User: A loop phenylalanine, flanked by basic residues, stands out in this site on the RNA 2',3'-cyclic phosphodiesterase from Dactylosporangium. How does the starting minibinder engage it?

Target: MRLFIAAYLPEEAERHFAAMVGTLAVARPMPEGQSLRLVPAAQWHMTLAFIGDVEDERRDDAVEVLEALPQIVPRVRIRGGGRFGRGKFTTLVAKVDGDVAPLGDAVRKLLKKRKLPFDHRPLQPHVTIARPGDRLPGADLAADLEVLRAYEGPEWPVDDVRLMKSELGPRPTYEMLATTREPR

Starting binder: RPFEEAKKYMKKLFEQADSGEDVLDAVADFATEELGLGDDDDDDDDDENDKFFKRLEKFYEKLLKKRQR

A model of the two together, with the target as the first chain:
């Protein structure tokens, strides 16, 4: 199974971000059979740790990481944005501002303690918006980047940390296996 | 070996996907989210990231040619 640990946007931050995303050229309707690969709002997330492929028997070990996570609840906001990748792999992202590093470090420390794999590279806190590649005209891309650069969303506490299972592919699917947030 | 991982993943998707754009999008997501490639805050030359994605584009074109028998 393929696993990652991520924080998700609360409803107010999601609505505020969605209003901005709706103004972007990348969010325009495309002719049938074409897409700029706009990420659905329900899938917006900030990855804290990428685990990758593990044996299904390791699921419970990964759940225990969330259960053991200390109460580290940074306050963050979406502020600014930009581009990852180049050419056919161009990806539009929003940047997350706030002191996420202690939470990310705690997650990775627990993964290491339980001998689960994870990406060791420093976090670049972000939310992926779209994957237009080279299908968005350069003037539209530049205009969208200016809107992203100027964006500032509401602040929120990172109290909804999830263990996610992903199915990779052209239309990825996500399943929540565990969360730090108490059920209502 | 980020490039070898991306190539392996692209091959797998290429066998399953209905369009080449679906493959490119999924590999872009893999490269940026799982391999951590794509920081745009670097004041230095971005040649390493550009080189990585250029190699992936060439590999994608190879897969297309094989499929067109």
């Amino acid at each position: 199974m393929r696993l990652f640990i991520a924080a998700y946007l609360p409803e107010e931050a999601e609505r505020h971000f969605a209003a901005m995303v709706g103004t972007l050229a990348v969010a325009r309707p495309m002719p049938e059979g074409q897409s700029l690969r706009l990420v659905p709002a329900a899938q917006w997330h900030m990855t804290l740790a990428f685990i990758g492929d593990v044996e299904d028997e390791r699921r419970d070990d990964a759940v225990e990481v969330l259960e053991a996570l200390p109460q580290i609840v940074p306050r963050v906001r979406i502020r600014g944005g930009g581009r990852f990748g180049r050419g056919k792999f161009t990806t539009l992202v929003a940047k997350v501002d706030g002191d996420v590093a202690p939470l990310g470090d705690a997650v990775r420390k627990l993964l290491k303690k339980r001998k689960l794999p994870f990406d060791h590279r420093p976090l670049q806190p972000h939310v992926t918006i779209a994957r237009p590649g080279d299908r968005l005209p350069g003037a539209d891309l530049a205009a969208d980047l200016e809107v992203l650069r100027a964006y500032e969303g509401p602040e929120w506490p990172v109290d909804d940390v999830r263990l996610m299972k992903s199915e990779l592919g052209p239309r990825p699917t996500y399943e929540m296996l565990a969360t730090t947030r108490e059920p209502r | 070996r980020p490039f070898e991982e991306a190539k392996k993943y692209m091959k797998k998707l290429f066998e399953q996907a209905d369009s080449g754009e679906d493959v490119l999008d999924a590999v872009a997501d893999f490269a940026t989210e799982e391999l951590g490639l794509g920081d745009d805050d670097d004041d230095d030359d971005d040649d390493e990231n550009d080189k990585f994605f250029k190699r992936l584009e060439k590999f994608y074109e190879k897969l297309l040619k094989k499929r067109q028998r």

Advisor: That is target F89, surrounded by binder L24, V27 and A28 from helix 2 and F53 and L56 from helix 3. Acidic binder residues also pair with target R2, R37, R131 and R135. All structures and outcomes here are computed, with none measured experimentally.

User: What does the binder mutation E33T do?

Advisor: It scores below the start. In helix 2, E33 hydrogen-bonds to target strand residues H126 and T128. The variant has no reliable pose, but threonine may be too short to reach those strands.

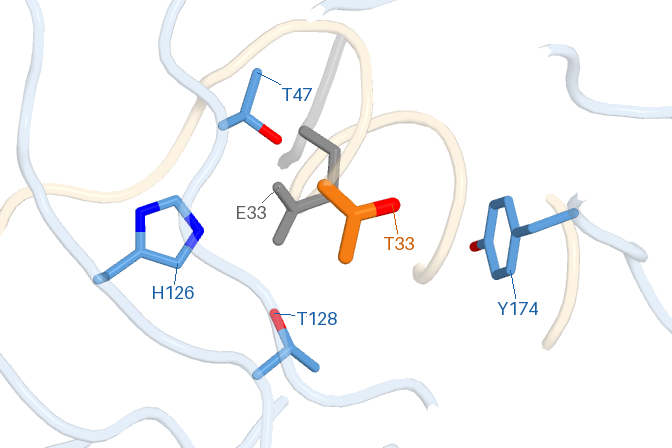
E33T near target H126 and T128, with the old side chain gray, the new one orange and target residues blue. Each close-up shows one of several predicted models, with close polar atoms joined by dashes; only those that persist from model to model count as bonds in the text.

User: And D40E?

Advisor: The score holds about level. Binder loop residue D40 forms a salt bridge with target K95. Glutamate keeps the charge, though the pose is too uncertain to tell whether the bridge survives.

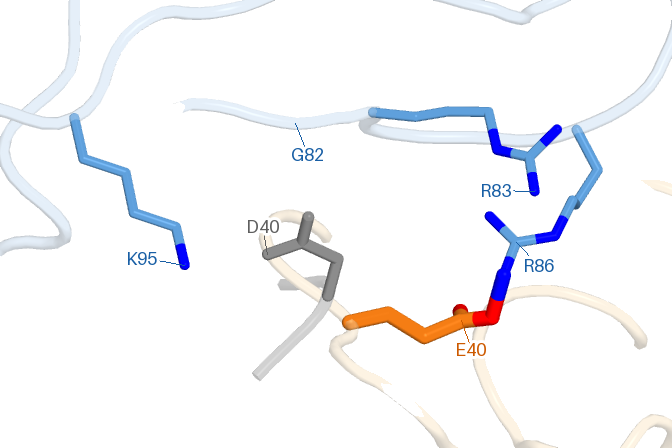
D40E with target R83, R86 and K95.

User: How does A28V fare?

Advisor: It is a poorer predicted binder. A28 in helix 2 rests against target F89. No dependable pose emerges, but branched valine may crowd the ring.

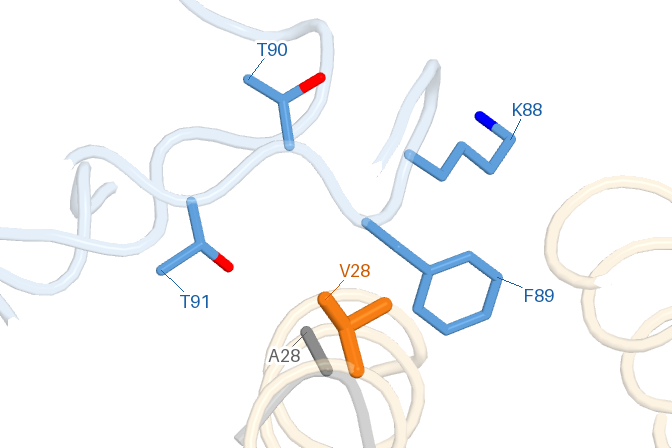
A28V laid onto the earlier pose, with target K88, F89 and T91.

User: What about M10W?

Advisor: The modelled interface deteriorates. M10 in helix 1 only grazes target F89. Tryptophan could be too bulky there, although the variant's placement is unresolved.

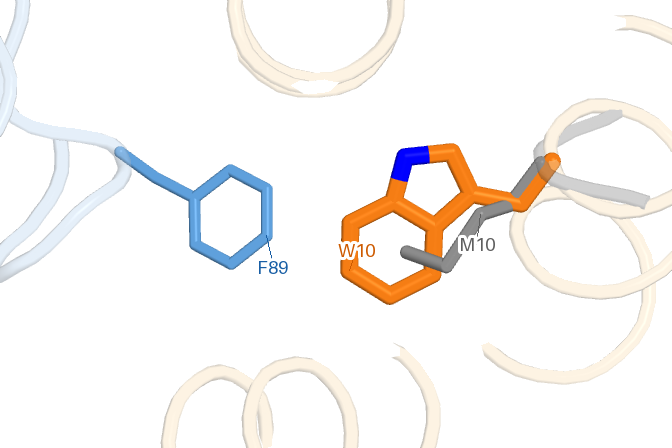
M10W superimposed on the earlier pose, beside target F89.

User: And E61Q?

Advisor: This variant is expected to be a weaker binder. E61 in helix 3 makes marginal contact with target K88. Removing its charge might reduce attraction to the lysine, but there is no trustworthy pose to confirm it.

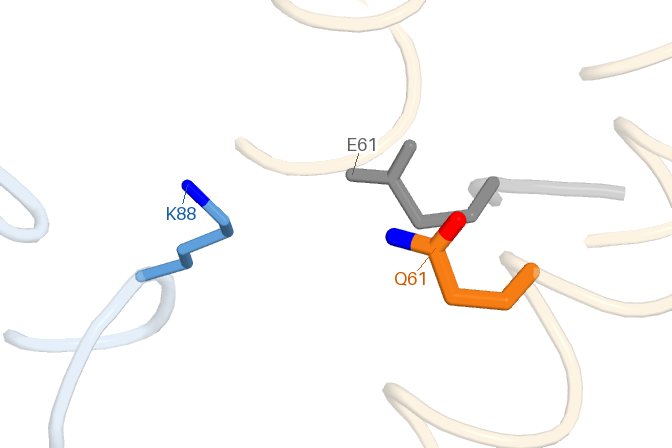
E61Q with target K88.

User: What happens with D50S?

Advisor: It scores about the same. D50 in helix 3 lies against target R86, which serine scarcely reaches. A new salt bridge from binder E61 to target K88 may compensate, though binder E57 also nears the like-charged target D134.

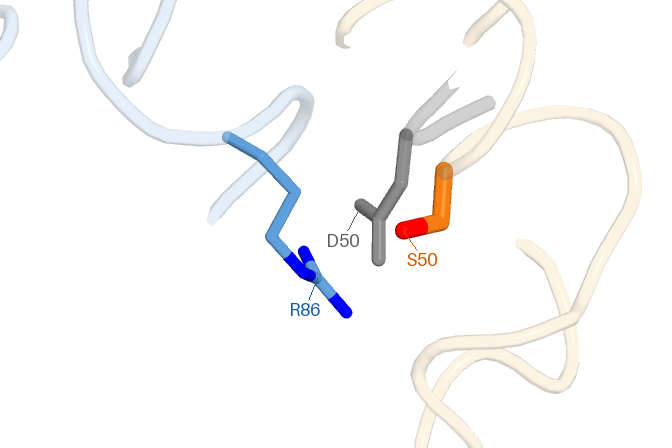
D50S with target R86.

User: And S19T?

Advisor: The prediction hardly moves, so the start remains the current lead. S19 sits in a binder loop with no persistent target contact, and the variant's pose is uncertain.

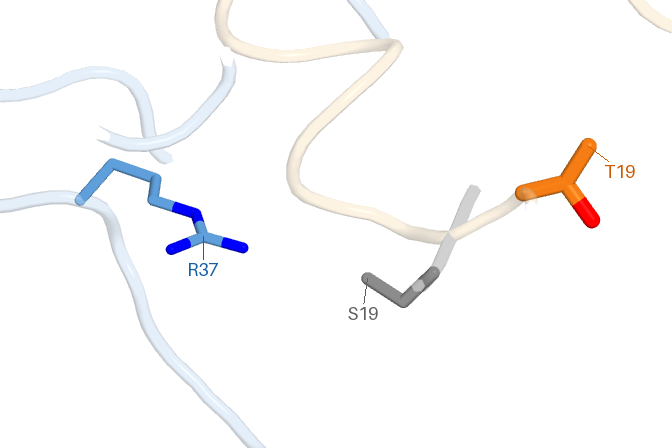
S19T placed on the earlier pose, with target R37.

User: What does D29E do?

Advisor: The modelled interface improves, making this the current lead. In helix 2, D29 forms a salt bridge with target R131. Glutamate still lies against R131 but trades the bridge for a hydrogen bond to target Y174, so its extra reach is probably what helps. Elsewhere, binder E34 gains contact with target R2, while binder D50 loses contact with target R86.

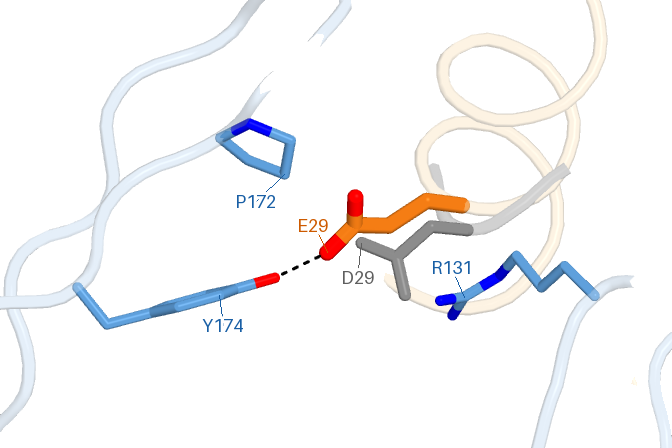
D29E with target R131, P172 and Y174.

User: And L24A on that background?

Advisor: It is a better predicted binder and is carried forward with D29E. Leucine in helix 2 touches target K88 and F89, while alanine keeps only F89. Binder M10 and E57 also lose contact with that loop. Lost contacts do not explain a gain, but a smaller side chain may let the loop settle more comfortably.

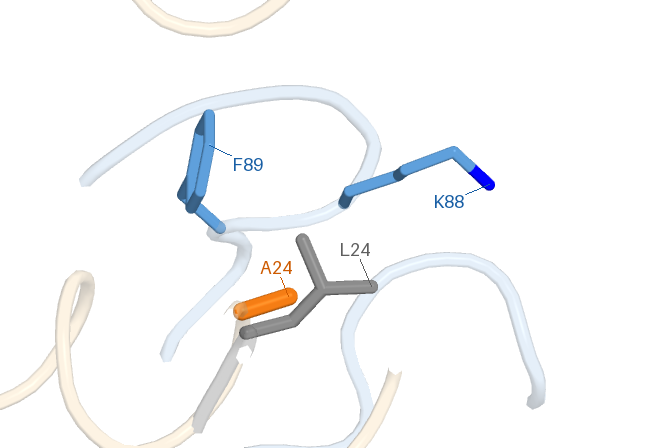
L24A with target K88 and F89.

User: How about E57K?

Advisor: It scores below the current lead. E57 in helix 3 sits near target D134, so reversing its charge might look helpful. Instead the binder shifts, leaving the lysine against target L168 and near the positive R2, and binder D39 loses its backbone hydrogen bond to target Q124. Lysine may be a poor match for the basic loop beside its original position.

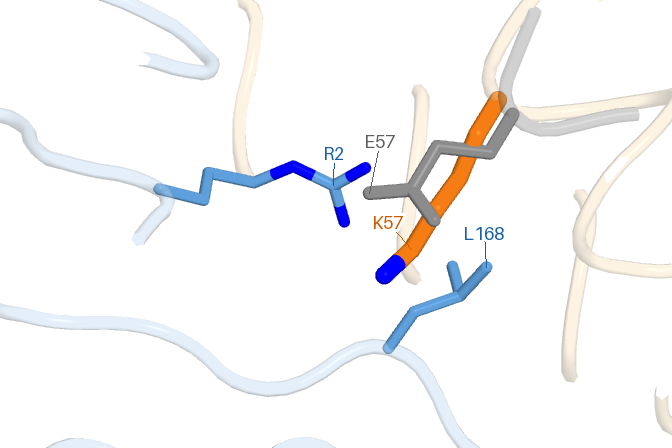
E57K with target R2 and L168, the old binder laid onto the new pose.

User: And E34N?

Advisor: The score is essentially unchanged. In helix 2, E34 forms a salt bridge with target R2 and leans on F50. Asparagine keeps the F50 contact, hydrogen-bonds to R2 and adds a backbone hydrogen bond with target R121, so the charge appears dispensable.

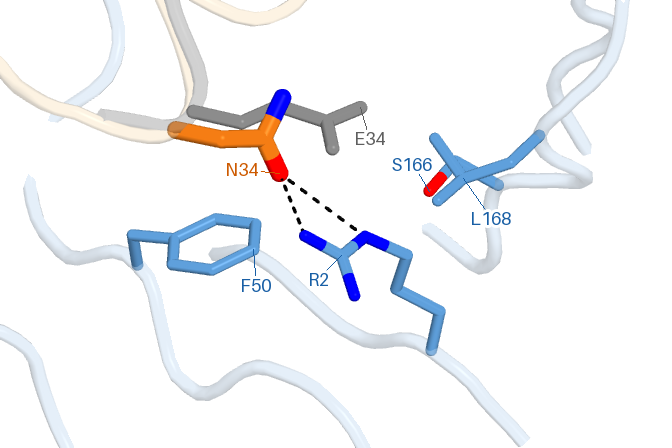
E34N with target R2 and F50.

User: What comes of A24I?

Advisor: A weaker binder is expected. Isoleucine touches target K88 as well as F89 and restores binder E57's contact with K88, while the bond from binder D39 to target Q124 disappears. Both leucine and isoleucine trail alanine, suggesting that bulk is unwelcome here.

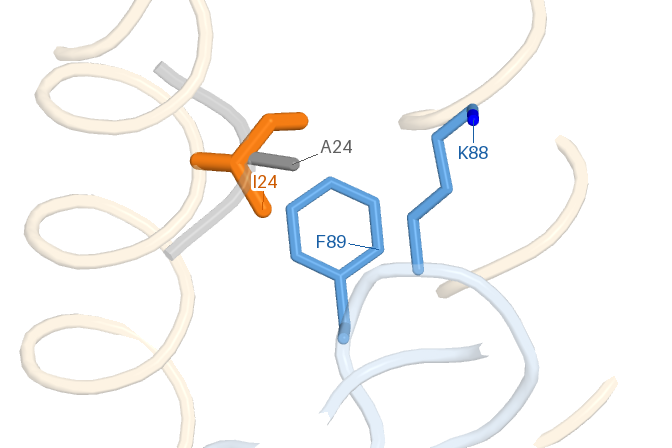
A24I with target K88 and F89.

User: And L35P?

Advisor: The modelled interface deteriorates. L35 in helix 2 only brushes target D119 and R121. Proline contacts target D119 and L123 and makes a backbone hydrogen bond with R121. However, binder E33 loses its bonds to target H126 and T128, and binder E34 its bridge to target R2. Proline lacks an amide hydrogen and probably distorts the helix end.

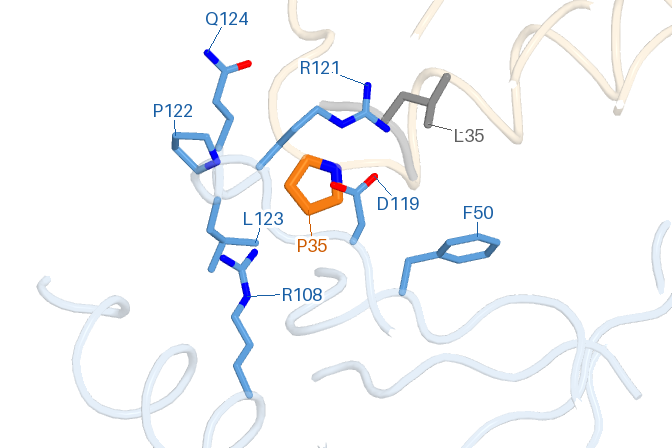
L35P with target D119, R121 and L123, the old binder laid onto the new pose.

User: How does E34I compare?

Advisor: It scores level with the current lead. Isoleucine gives up the bridge to target R2 but touches target F50 and D119. Binder E21 gains a bridge to target R37, while binder D25 loses one to target R135. Glutamate, asparagine and isoleucine all meet F50, which may explain the tolerance.

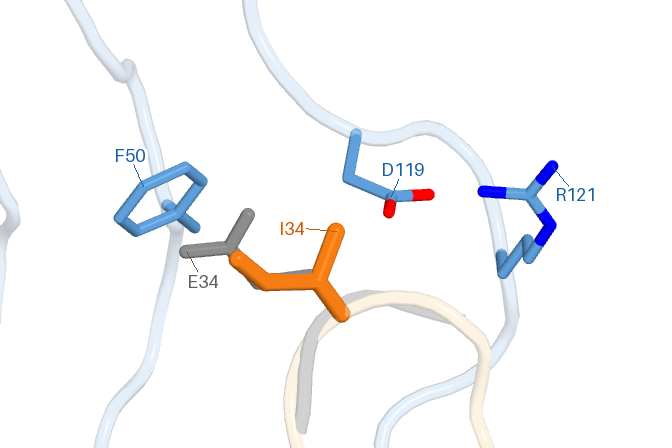
E34I with target F50, D119 and R121, the old binder laid onto the new pose.

User: And E61D?

Advisor: Predicted binding stays much the same. Aspartate, like glutamate, just skims target K88, and binder E57 regains contact with that lysine. Given E61Q, charge seems to matter more than length here.

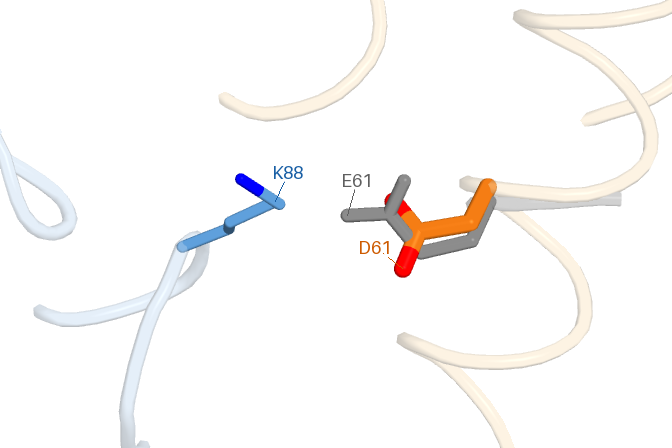
E61D with target K88.

User: What about Q16E?

Advisor: The modelled interface is no better or worse. Neither side chain at this helix 1 position contacts the target consistently, so the added charge seems to find no partner.

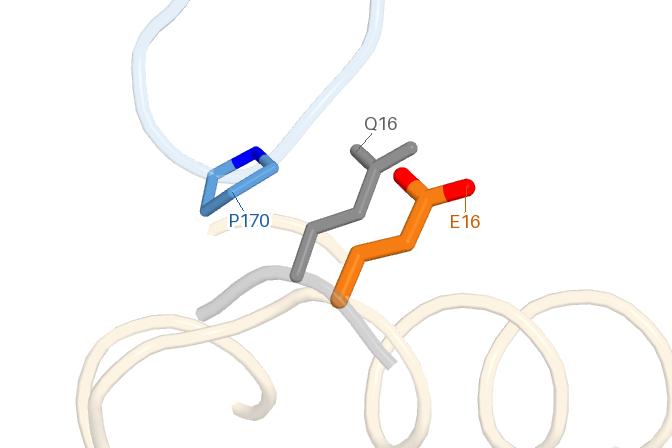
Q16E with target P170.

User: And E33K?

Advisor: It scores about even, and the current lead stays. Glutamate's hydrogen bonds to target H126 and T128 give way to lysine's bonds to target H45 and T47, plus contact with target F4 and F50. A long side chain of either charge can apparently find partners that threonine may not reach.

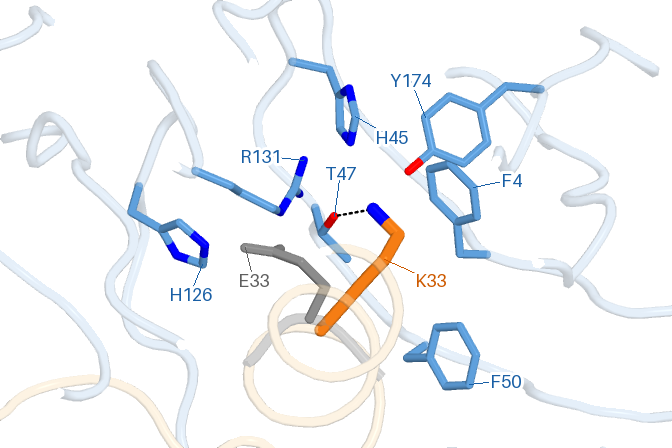
E33K with target F4, H45, T47, F50 and H126.

User: What does G38R do?

Advisor: It scores far above the current lead and replaces it. Glycine in the binder loop hardly contacts target F84 and Q124, whereas arginine lies against both, despite the like charge of target R121 nearby. Binder D39 gains a bridge to target R86, and binder M10 and D25 gain contact with target F89 and R131, respectively. Binder E33 loses its bond to target T128. The long side chain plausibly fills empty space and steadies the loop.

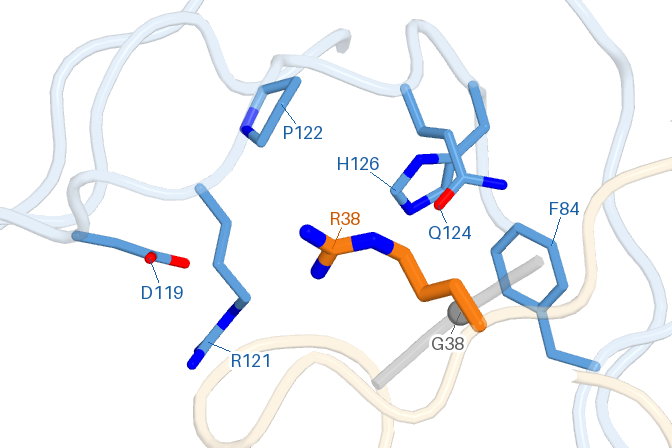
G38R with target F84, R121 and Q124.

User: Which design is best overall, and what does this target want?

Advisor: L24A+D29E+G38R is a far better predicted binder than the start, with a confidently modelled interface.

Final binder: RPFEEAKKYMKKLFEQADSGEDVADAVAEFATEELGLRDDDDDDDDDENDKFFKRLEKFYEKLLKKRQR

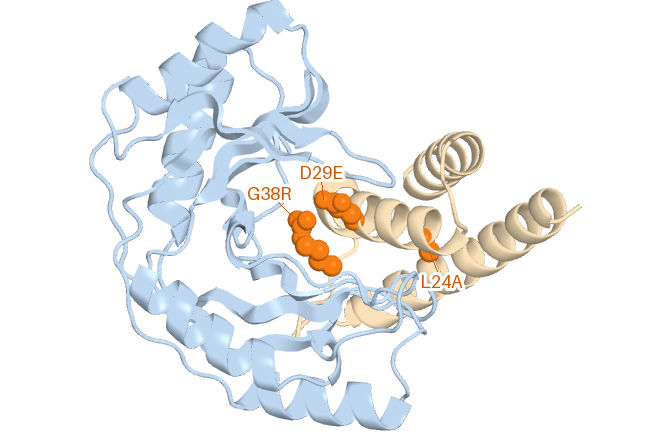
The final complex, with the target pale blue, the binder pale orange and side chains that differ from the start as orange spheres.

The predictions favor a hydrophobic cradle for target F89, built from binder M10, V27, F53, L56 and Y60, with small alanines at 24 and 28. They favor glutamate at 29 to reach target Y174, and arginine at 38 against target F84 and Q124.

Around this core, acids suit the target's basic residues: binder D22 and D25 pair with target R37, binder D39 and D50 with target R86, and binder E61 with target K88. Binder position 33 seems to need a long polar side chain, while 34 accepts varied chemistry against target F50.

The models disfavor extra bulk at binder positions 10, 24 and 28, threonine at 33, proline at 35, lysine at 57 and loss of the charge at 61, though the reasons at 10, 28, 33 and 61 rest on uncertain poses.